The target is a bacterial protein containing a SpoU-type tRNA/rRNA methyltransferase domain, and the sequence used may cover only that domain.

Target sequence: MRGFFAVGIYHPKKEVNIGTLWRSAAILGCSFIFTIGKRYKHQSSDKMKTIRHKPLFHFKDFDDFKIHLPYDCKIVAIEIADEAIDLKNYVHPRSACYLLGAEDYGIPNKILKKCHDVIKLQGQYCFNVSTAGSIVIYHRVALSANTTPRHSR

Starting sequence of the 71-residue minibinder: NEGVPLRELFERLKARMAGPMSLREQWNSLLNLIEVALDRLDESDDEEDKQVLLEMMGAAYQVMQAAAEEQ

Predicted starting complex, target first:
């Protein structure tokens, strides 16, 4: 049986289109969605009953977020950084929280250093938060059909 | 488009992608169609539509990889 995954945004801006990311994550079977930092303010369109009863959590800061995770859950940042692992080569953890940054500022390096892994998407196209998160979730669910519980090779 | 099954929309796009569409055009068209799929799945829990969504995401992933190789 596969572990779980969750998807969240570090310091989302009011105008970030996170509804599409949440729908993608919910449809593809996430356990919860979350934000770190400022509480996301409900929009009139937030009455999306079809988020499929997925919990939405708000964490005060990164340390608050991390302390609430199961020990074996990995925090996987999605960001362009020199040390990031290309998504196509990434072996997803059994349990993972995928963390995205706001489109303008991303995730600060000091926060990236606290994450277990950093992955990047290849390509020259501009990725909004929803697109980047959706592709990573797809890669976990469809292409990594058997998440390796531990490396034996 | 409203009455057209999602599977048919995807098949039409795939046929166009077999022609002279640039990778950027393919990317943009796939993302637009994924948005349509998410909107429909927001209103209906259709298993066929969910499968089509996964296939469209797979196609988008392949286009992303092809674009990266052109660099």
């Amino acid at each position: 049986m596969r572990g779980f995954f969750a998807v969240g945004i570090y310091h989302p801006k009011k105008e970030v289109n996170i509804g599409t990311l949440w729908r993608s994550a919910a449809i593809l079977g996430c356990s919860f969605i979350f934000t770190i930092g400022k509480r996301y303010k409900h929009q009139s369109s937030d009455k999306m009953k079809t988020i499929r009863h997925k919990p939405l959590f708000h964490f005060k800061d990164f340390d608050d977020f991390k302390i609430h995770l199961p020990y074996d859950c990995k925090i996987v940042a999605i960001e362009i950084a020199d040390e990031a692992i290309d998504l196509k080569n990434y072996v997803h953890p059994r349990s993972a929280c995928y963390l995205l940054g706001a489109e303008d500022y991303g995730i600060p390096n000091k926060i990236l250093k606290k994450c277990h892994d950093v992955i990047k998407l290849q390509g020259q196209y501009c990725f909004n938060v929803s697109t980047a998160g959706s592709i990573v979730i797809y890669h976990r669910v469809a292409l990594s059909a058997n998440t390796t519980p531990r490396h034996s090779r | 488009n409203e009455g057209v099954p999602l599977r048919e929309l995807f098949e039409r796009l795939k046929a166009r992608m077999a022609g002279p569409m640039s990778l950027r055009e393919q990317w943009n068209s796939l993302l637009n169609l994924i948005e349509v799929a998410l909107d429909r799945l927001d209103e209906s829990d259709d298993e066929e539509d969910k499968q089509v969504l996964l296939e469209m995401m797979g196609a988008a992933y392949q286009v992303m990889q092809a674009a990266a190789e052109e660099q």

The site on the target comprises a helical patch around Arg23, Ile27 and Leu28, the segment from Lys47 to Thr50, a loop bearing Tyr125 and Phe127, and a helix bearing Ile135 and Tyr138. The binder meets it with its second and third helices. All structures and outcomes here are computed predictions rather than measurements. Each design is compared with the baseline, the best variant so far, which is initially the starting sequence.

## Design 1: position 42

The Asp42 to His change is predicted to be neutral for binding. This helix 2 residue trades a hydrogen bond with target Thr50 for packing against target Arg23, apparently an even exchange. The baseline stands.

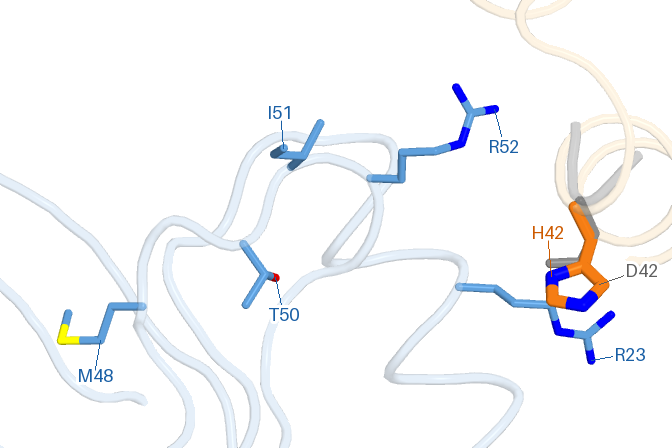
Asp42 to His near target Arg23 and Thr50, with the old side chain gray, the new one orange and target residues blue. Each close-up shows one of several predicted models, with close polar atoms joined by dashes; the text goes by what most predictions agree on, which may be fewer bonds.

## Design 2: positions 24 and 31

Our calculations indicate that Arg24 to Val with Leu31 to Gly disfavors complex formation. The original helix 2 residues rest on target Tyr125 and Thr131, respectively. Glycine may destabilize the helix, but the variant cannot be placed reliably, so its contacts are unknown.

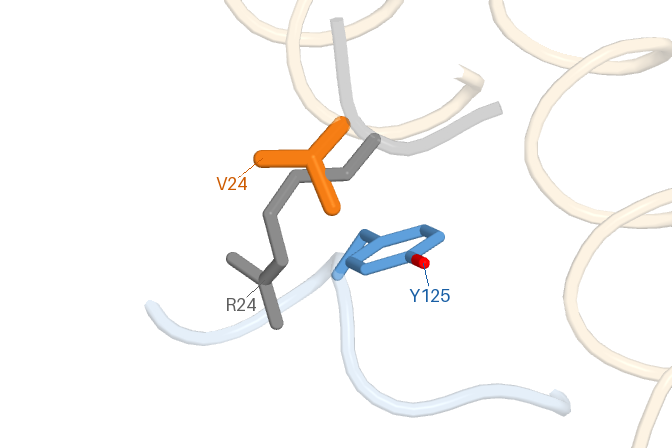
Arg24 to Val beside target Tyr125.

## Design 3: position 41

For Leu41 to Ile, predicted affinity is similar to the baseline's. Both isomers pack from helix 2 against target Ile27, suggesting that either shape supplies the hydrophobic contact. The baseline is unchanged.

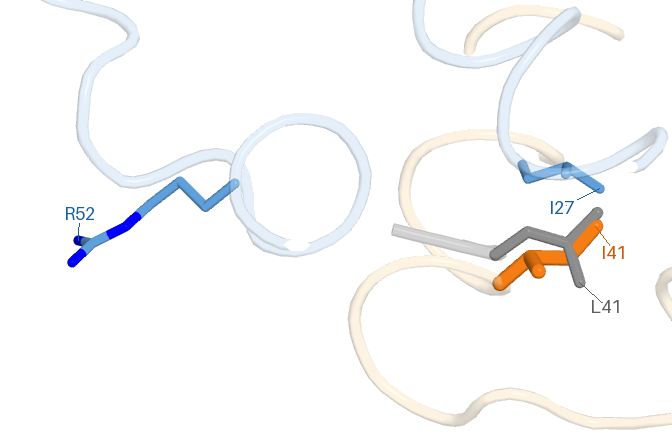
Leu41 to Ile with target Ile27 and Arg52.

## Design 4: position 60

The Ala60 to Leu variant is expected to bind more tightly than the baseline. Alanine makes no consistent target contact from helix 3, whereas leucine reaches target Ile135. The added hydrophobic burial probably outweighs the loss of packing between binder Leu31 and target Thr131. Leu60 is carried forward.

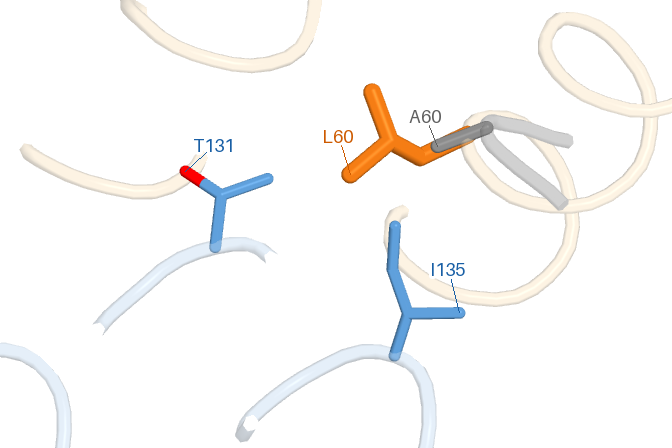
Ala60 to Leu with target Thr131 and Ile135.

## Design 5: positions 24 and 67

Changing Arg24 to Leu and Ala67 to Tyr is predicted to hurt binding. Position 24 loses its packing and backbone hydrogen bond with target Tyr125, while position 67, on helix 3, shifts from that tyrosine to target Cys126. A looser hold on the ring may be responsible, although neither substitution is isolated.

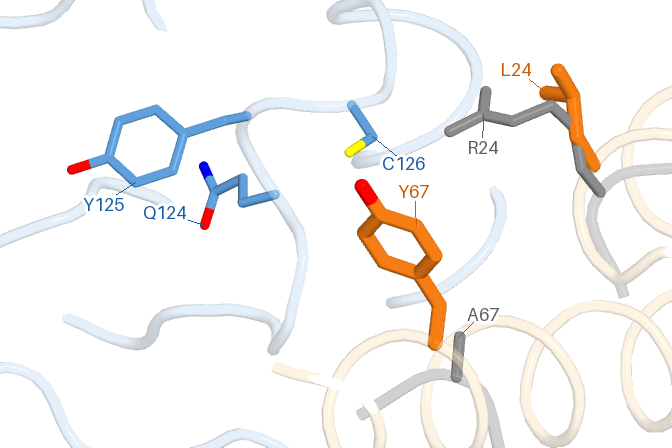
Arg24 to Leu and Ala67 to Tyr around target Tyr125 and Cys126.

## Design 6: position 53

The calculations indicate that Leu53 to Phe favors complex formation. Leucine at this helix 3 position touches only target Ile27, but phenylalanine spans target Ser24, Ile27 and Leu28. Its broad ring plausibly covers this largely nonpolar patch more completely. Phe53 joins Leu60 in the baseline.

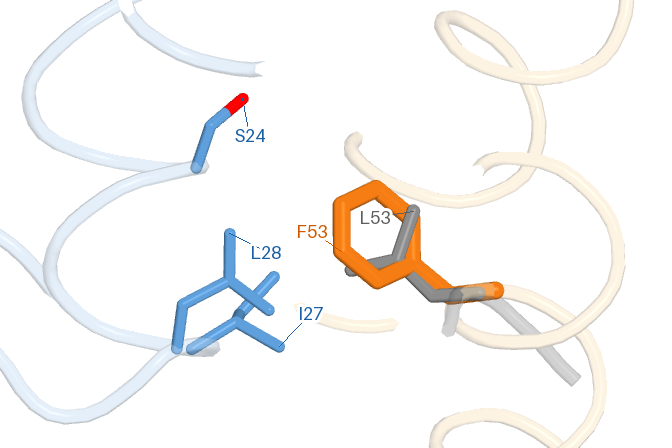
Leu53 to Phe with target Ser24, Ile27 and Leu28.

## Design 7: positions 61 and 64

With Tyr61 to Leu and Met64 to Leu, both in helix 3, computed affinity is far lower. Tyr61 lies against target Ile135, Tyr138, His139 and Leu143, of which leucine retains only Tyr138. Position 64 keeps its contacts with target Leu121, Phe127 and Ile135, making the missing ring the likelier, though unproven, cause.

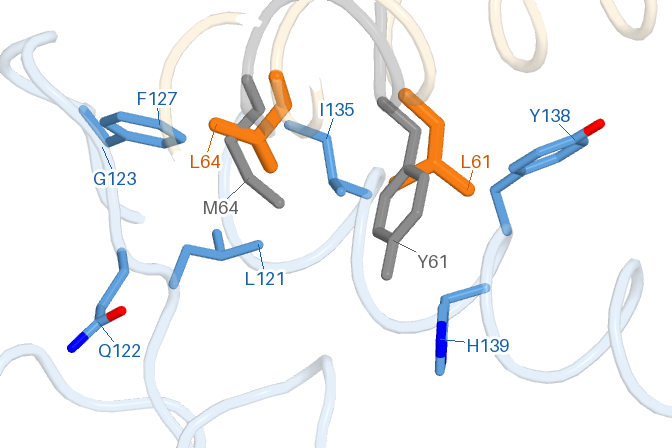
Tyr61 to Leu and Met64 to Leu near target Phe127, Ile135, Tyr138 and His139.

## Design 8: positions 41 and 54

The variant combining Leu41 to Ile and Leu54 to Val is modelled as binding more tightly. Ile41 stays on target Ile27 and adds a backbone hydrogen bond with target Thr50. In helix 3, Leu54 only grazes target Leu28 and Tyr138, whereas the compact valine settles against the latter. Ile41 alone was neutral on an earlier baseline, so the gain may come from Val54 or from the combination. Both are carried forward.

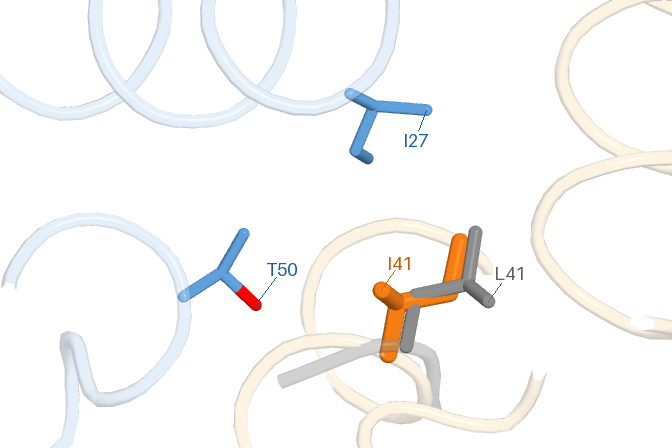
Leu41 to Ile with target Ile27 and Thr50.

## Design 9: position 42

The Asp42 to Tyr change has little predicted effect on binding. Aspartate now forms hydrogen bonds with the backbone of target Met48, Lys49 and Thr50. Tyrosine instead lies against target Arg23, Lys49 and Thr50, and binder Glu43 gains a salt bridge to target Lys49, perhaps compensating for the lost bonds. Asp42 stays.

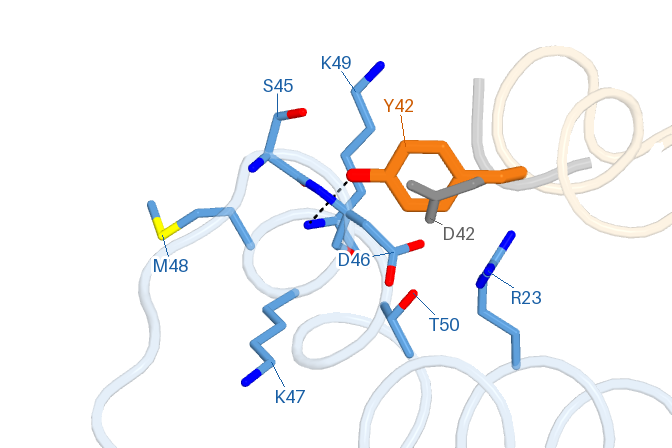
Asp42 to Tyr beside target Arg23, Met48, Lys49 and Thr50.

## Design 10: position 43

By our calculations, Glu43 to His is neutral toward complex formation. Either side chain merely brushes target Lys49 from helix 2, so the negative charge seems to contribute little in this baseline, which is retained.

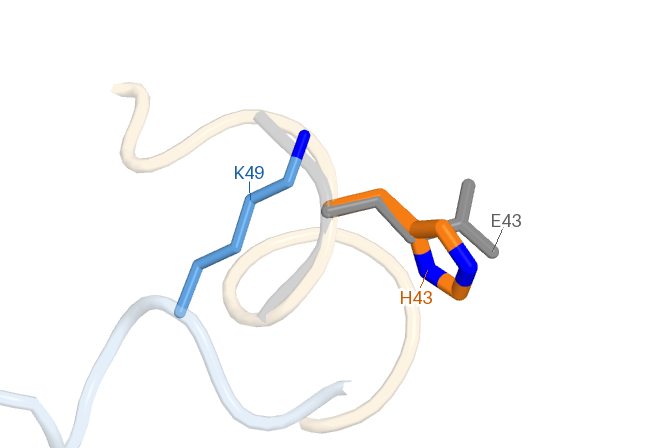
Glu43 to His near target Lys49.

## Design 11: positions 58 and 65

For Gly58 to Leu with Gln65 to Tyr, predicted affinity is lower. These helix 3 positions go from glancing contact to packing against target Tyr138 and Lys88, respectively. However, binder Val54 loses target Tyr138 and binder Tyr61 loses target Ile135, suggesting that the added bulk displaces more useful contacts.

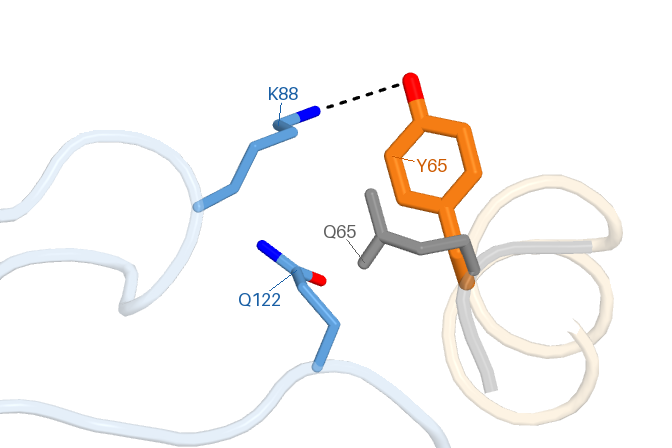
Gln65 to Tyr with target Lys88 and Gln122.

## Design 12: position 53

The Phe53 to Leu variant is expected to bind far less tightly. Leucine keeps target Ile27 but gives up target Ser24 and Leu28, and binder Met57 separates from target Ile135. The ring may therefore both cover its own patch and support neighboring packing.

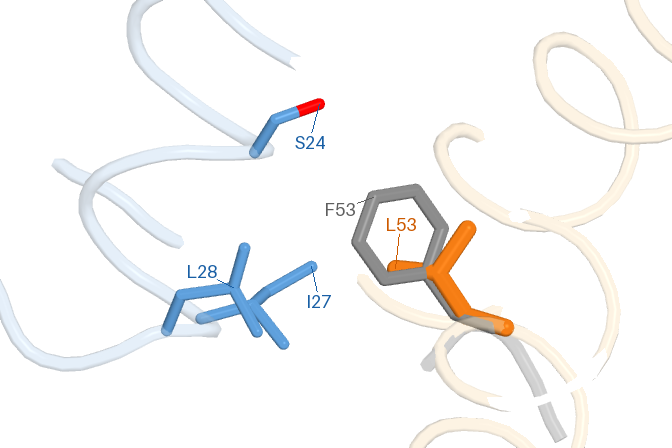
Phe53 to Leu with target Ser24, Ile27 and Leu28.

## Design 13: position 71

The Gln71 to Thr change is computed to be neutral for binding. The binder's terminal residue touches target Gln124 in either form, so a shorter polar side chain appears sufficient. The baseline keeps Gln71.

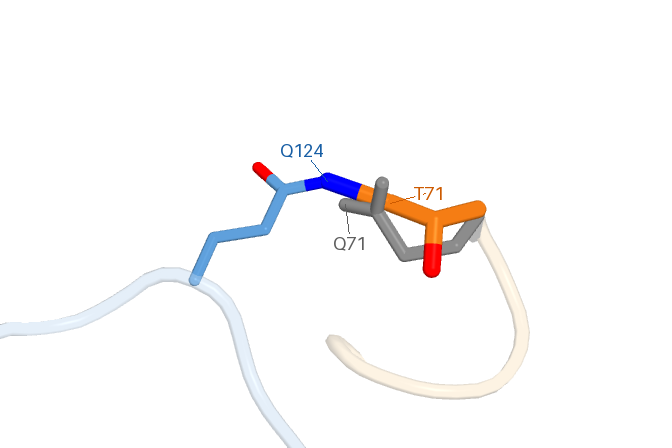
Gln71 to Thr beside target Gln124.

## Design 14: position 53

Our calculations indicate that Phe53 to Val disfavors complex formation. Valine loses target Ser24 and Leu28 and scarcely reaches target Ile27. Binder Met57 picks up the two abandoned residues, which may explain why the penalty is milder than with leucine.

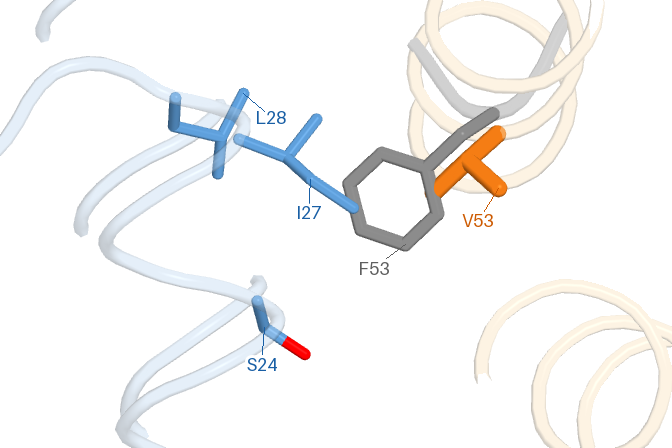
Phe53 to Val with target Ser24, Ile27 and Leu28.

## Design 15: positions 24 and 31

With Arg24 to Ile and Leu31 to Tyr, modelled affinity falls far below the baseline's. Ile24 still packs against target Tyr125 and adds a backbone hydrogen bond to it. Position 31 exchanges a marginal contact with target Thr131 for a hydrogen bond to target Asn128. Although binder Asp42 loses its bond to target Lys49, the contacts do not explain so large a drop.

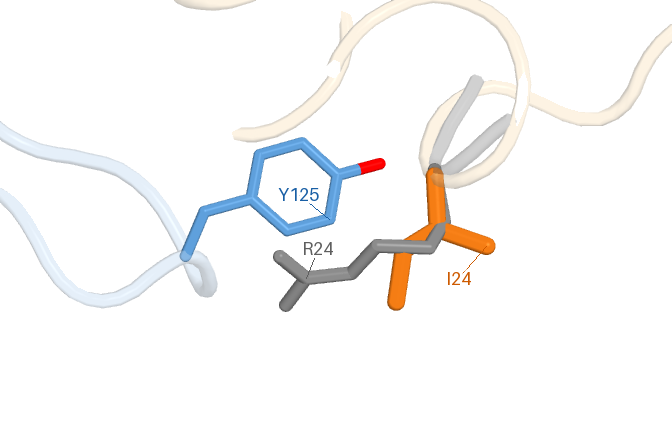
Arg24 to Ile beside target Tyr125.

## Design 16: positions 50 and 61

The variant carrying Lys50 to Leu and Tyr61 to Lys is predicted to bind far less tightly. In the baseline, these helix 3 residues meet target Ile27 and the surface around target Tyr138, respectively. No dependable arrangement emerges for the variant, so a mismatch between charged Lys61 and that largely hydrophobic surface remains a conjecture.

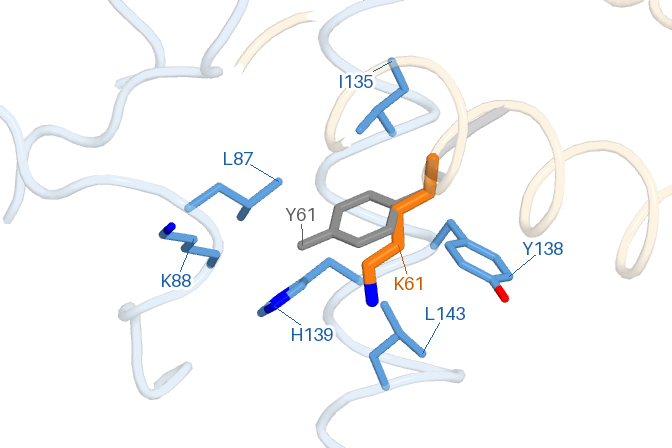
Tyr61 to Lys, laid onto the baseline's pose, near target Ile135, Tyr138, His139 and Leu143.

## Design 17: positions 67 and 71

Changing Ala67 to Trp and Gln71 to Thr is neutral for predicted binding. The positions keep their respective partners, target Tyr125 and Gln124. Since Thr71 alone is also neutral, position 67 seems to accommodate a large ring without benefit. Neither substitution is adopted.

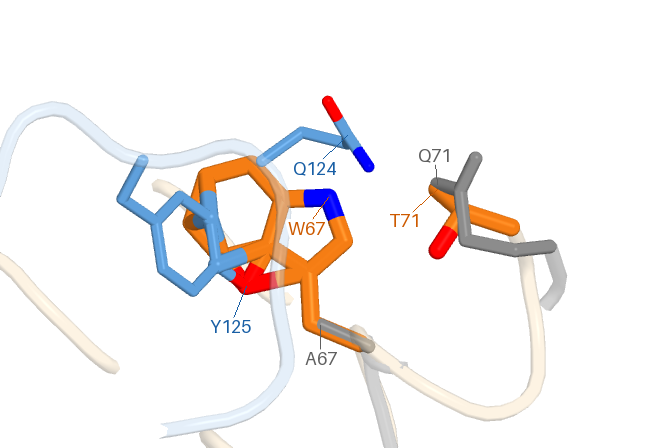
Ala67 to Trp and Gln71 to Thr with target Gln124 and Tyr125.

## Design 18: position 39

In the calculations, Asp39 to Gln neither favors nor disfavors complex formation. This helix 2 position loses its salt bridge to target Arg23 and makes no lasting contact in its place. Binder Asp42 takes over the bridge, possibly offsetting the loss. Asp39 is retained.

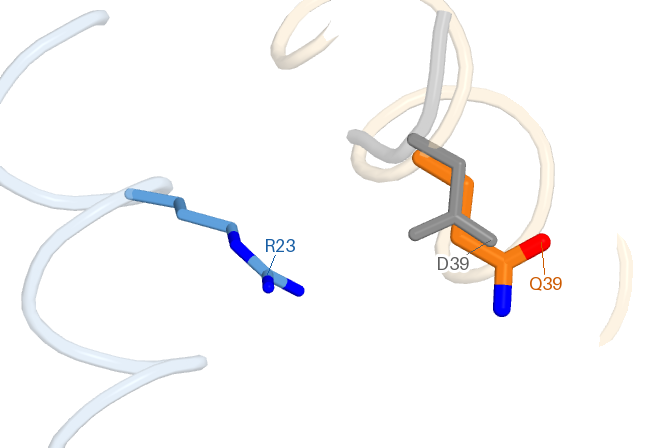
Asp39 to Gln near target Arg23.

## Design 19: positions 38 and 61

For Leu38 to Tyr with Tyr61 to Asn, predicted affinity is far lower. Position 38, in helix 2, extends its contacts from target Arg23 to include target Thr20, Ser24 and Ile27, with a hydrogen bond to the serine. Asn61 keeps only target Tyr138 of the tyrosine's former partners. That loss plausibly dominates, though Tyr38 could also be unfavorable.

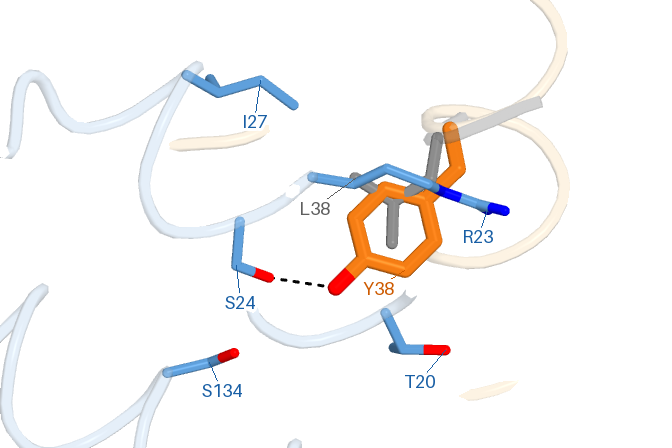
Leu38 to Tyr with target Thr20, Arg23, Ser24 and Ile27.

## What the predictions favor

The best variant is Design 8, whose predicted binding is far better than that of the starting sequence. It carries Leu41 to Ile, Leu53 to Phe, Leu54 to Val and Ala60 to Leu.

Final sequence: NEGVPLRELFERLKARMAGPMSLREQWNSLLNLIEVALDRIDESDDEEDKQVFVEMMGALYQVMQAAAEEQ

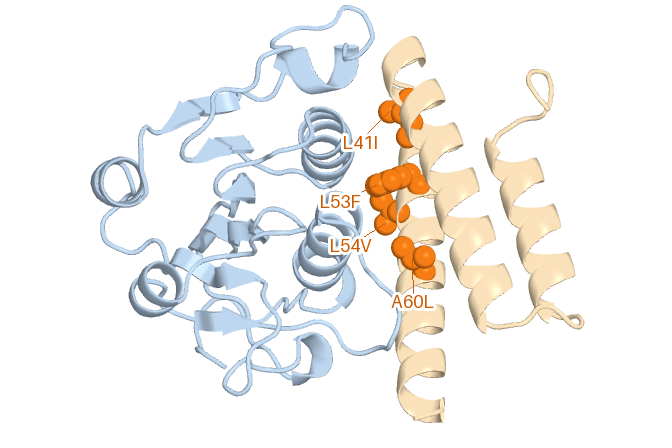
The final complex, with the target pale blue, the binder pale orange and side chains that differ from the start as orange spheres.

The predictions favor a well-fitted hydrophobic face on binder helix 3. The clearest preferences are for an aromatic ring at position 53, covering target Ser24, Ile27 and Leu28, and for leucine at 60, reaching target Ile135. Binder Ile41 and Val54 are favored as a pair. Tyrosine at 61 appears important, since every design replacing it fares far worse, though always alongside another substitution. The same caveat applies to keeping binder Arg24 against target Tyr125. Binder Trp27, Met57 and Met64 supply further nonpolar packing, but their individual contributions are untested.

Binder positions 39, 42, 43 and 71 tolerate the polar or aromatic replacements tried, without gain. The predictions argue against replacing the rings at 53 and 61 with smaller or nonaromatic side chains, altering 24 and 31 together, or adding bulk at both 58 and 65, where new contacts come at the expense of existing packing.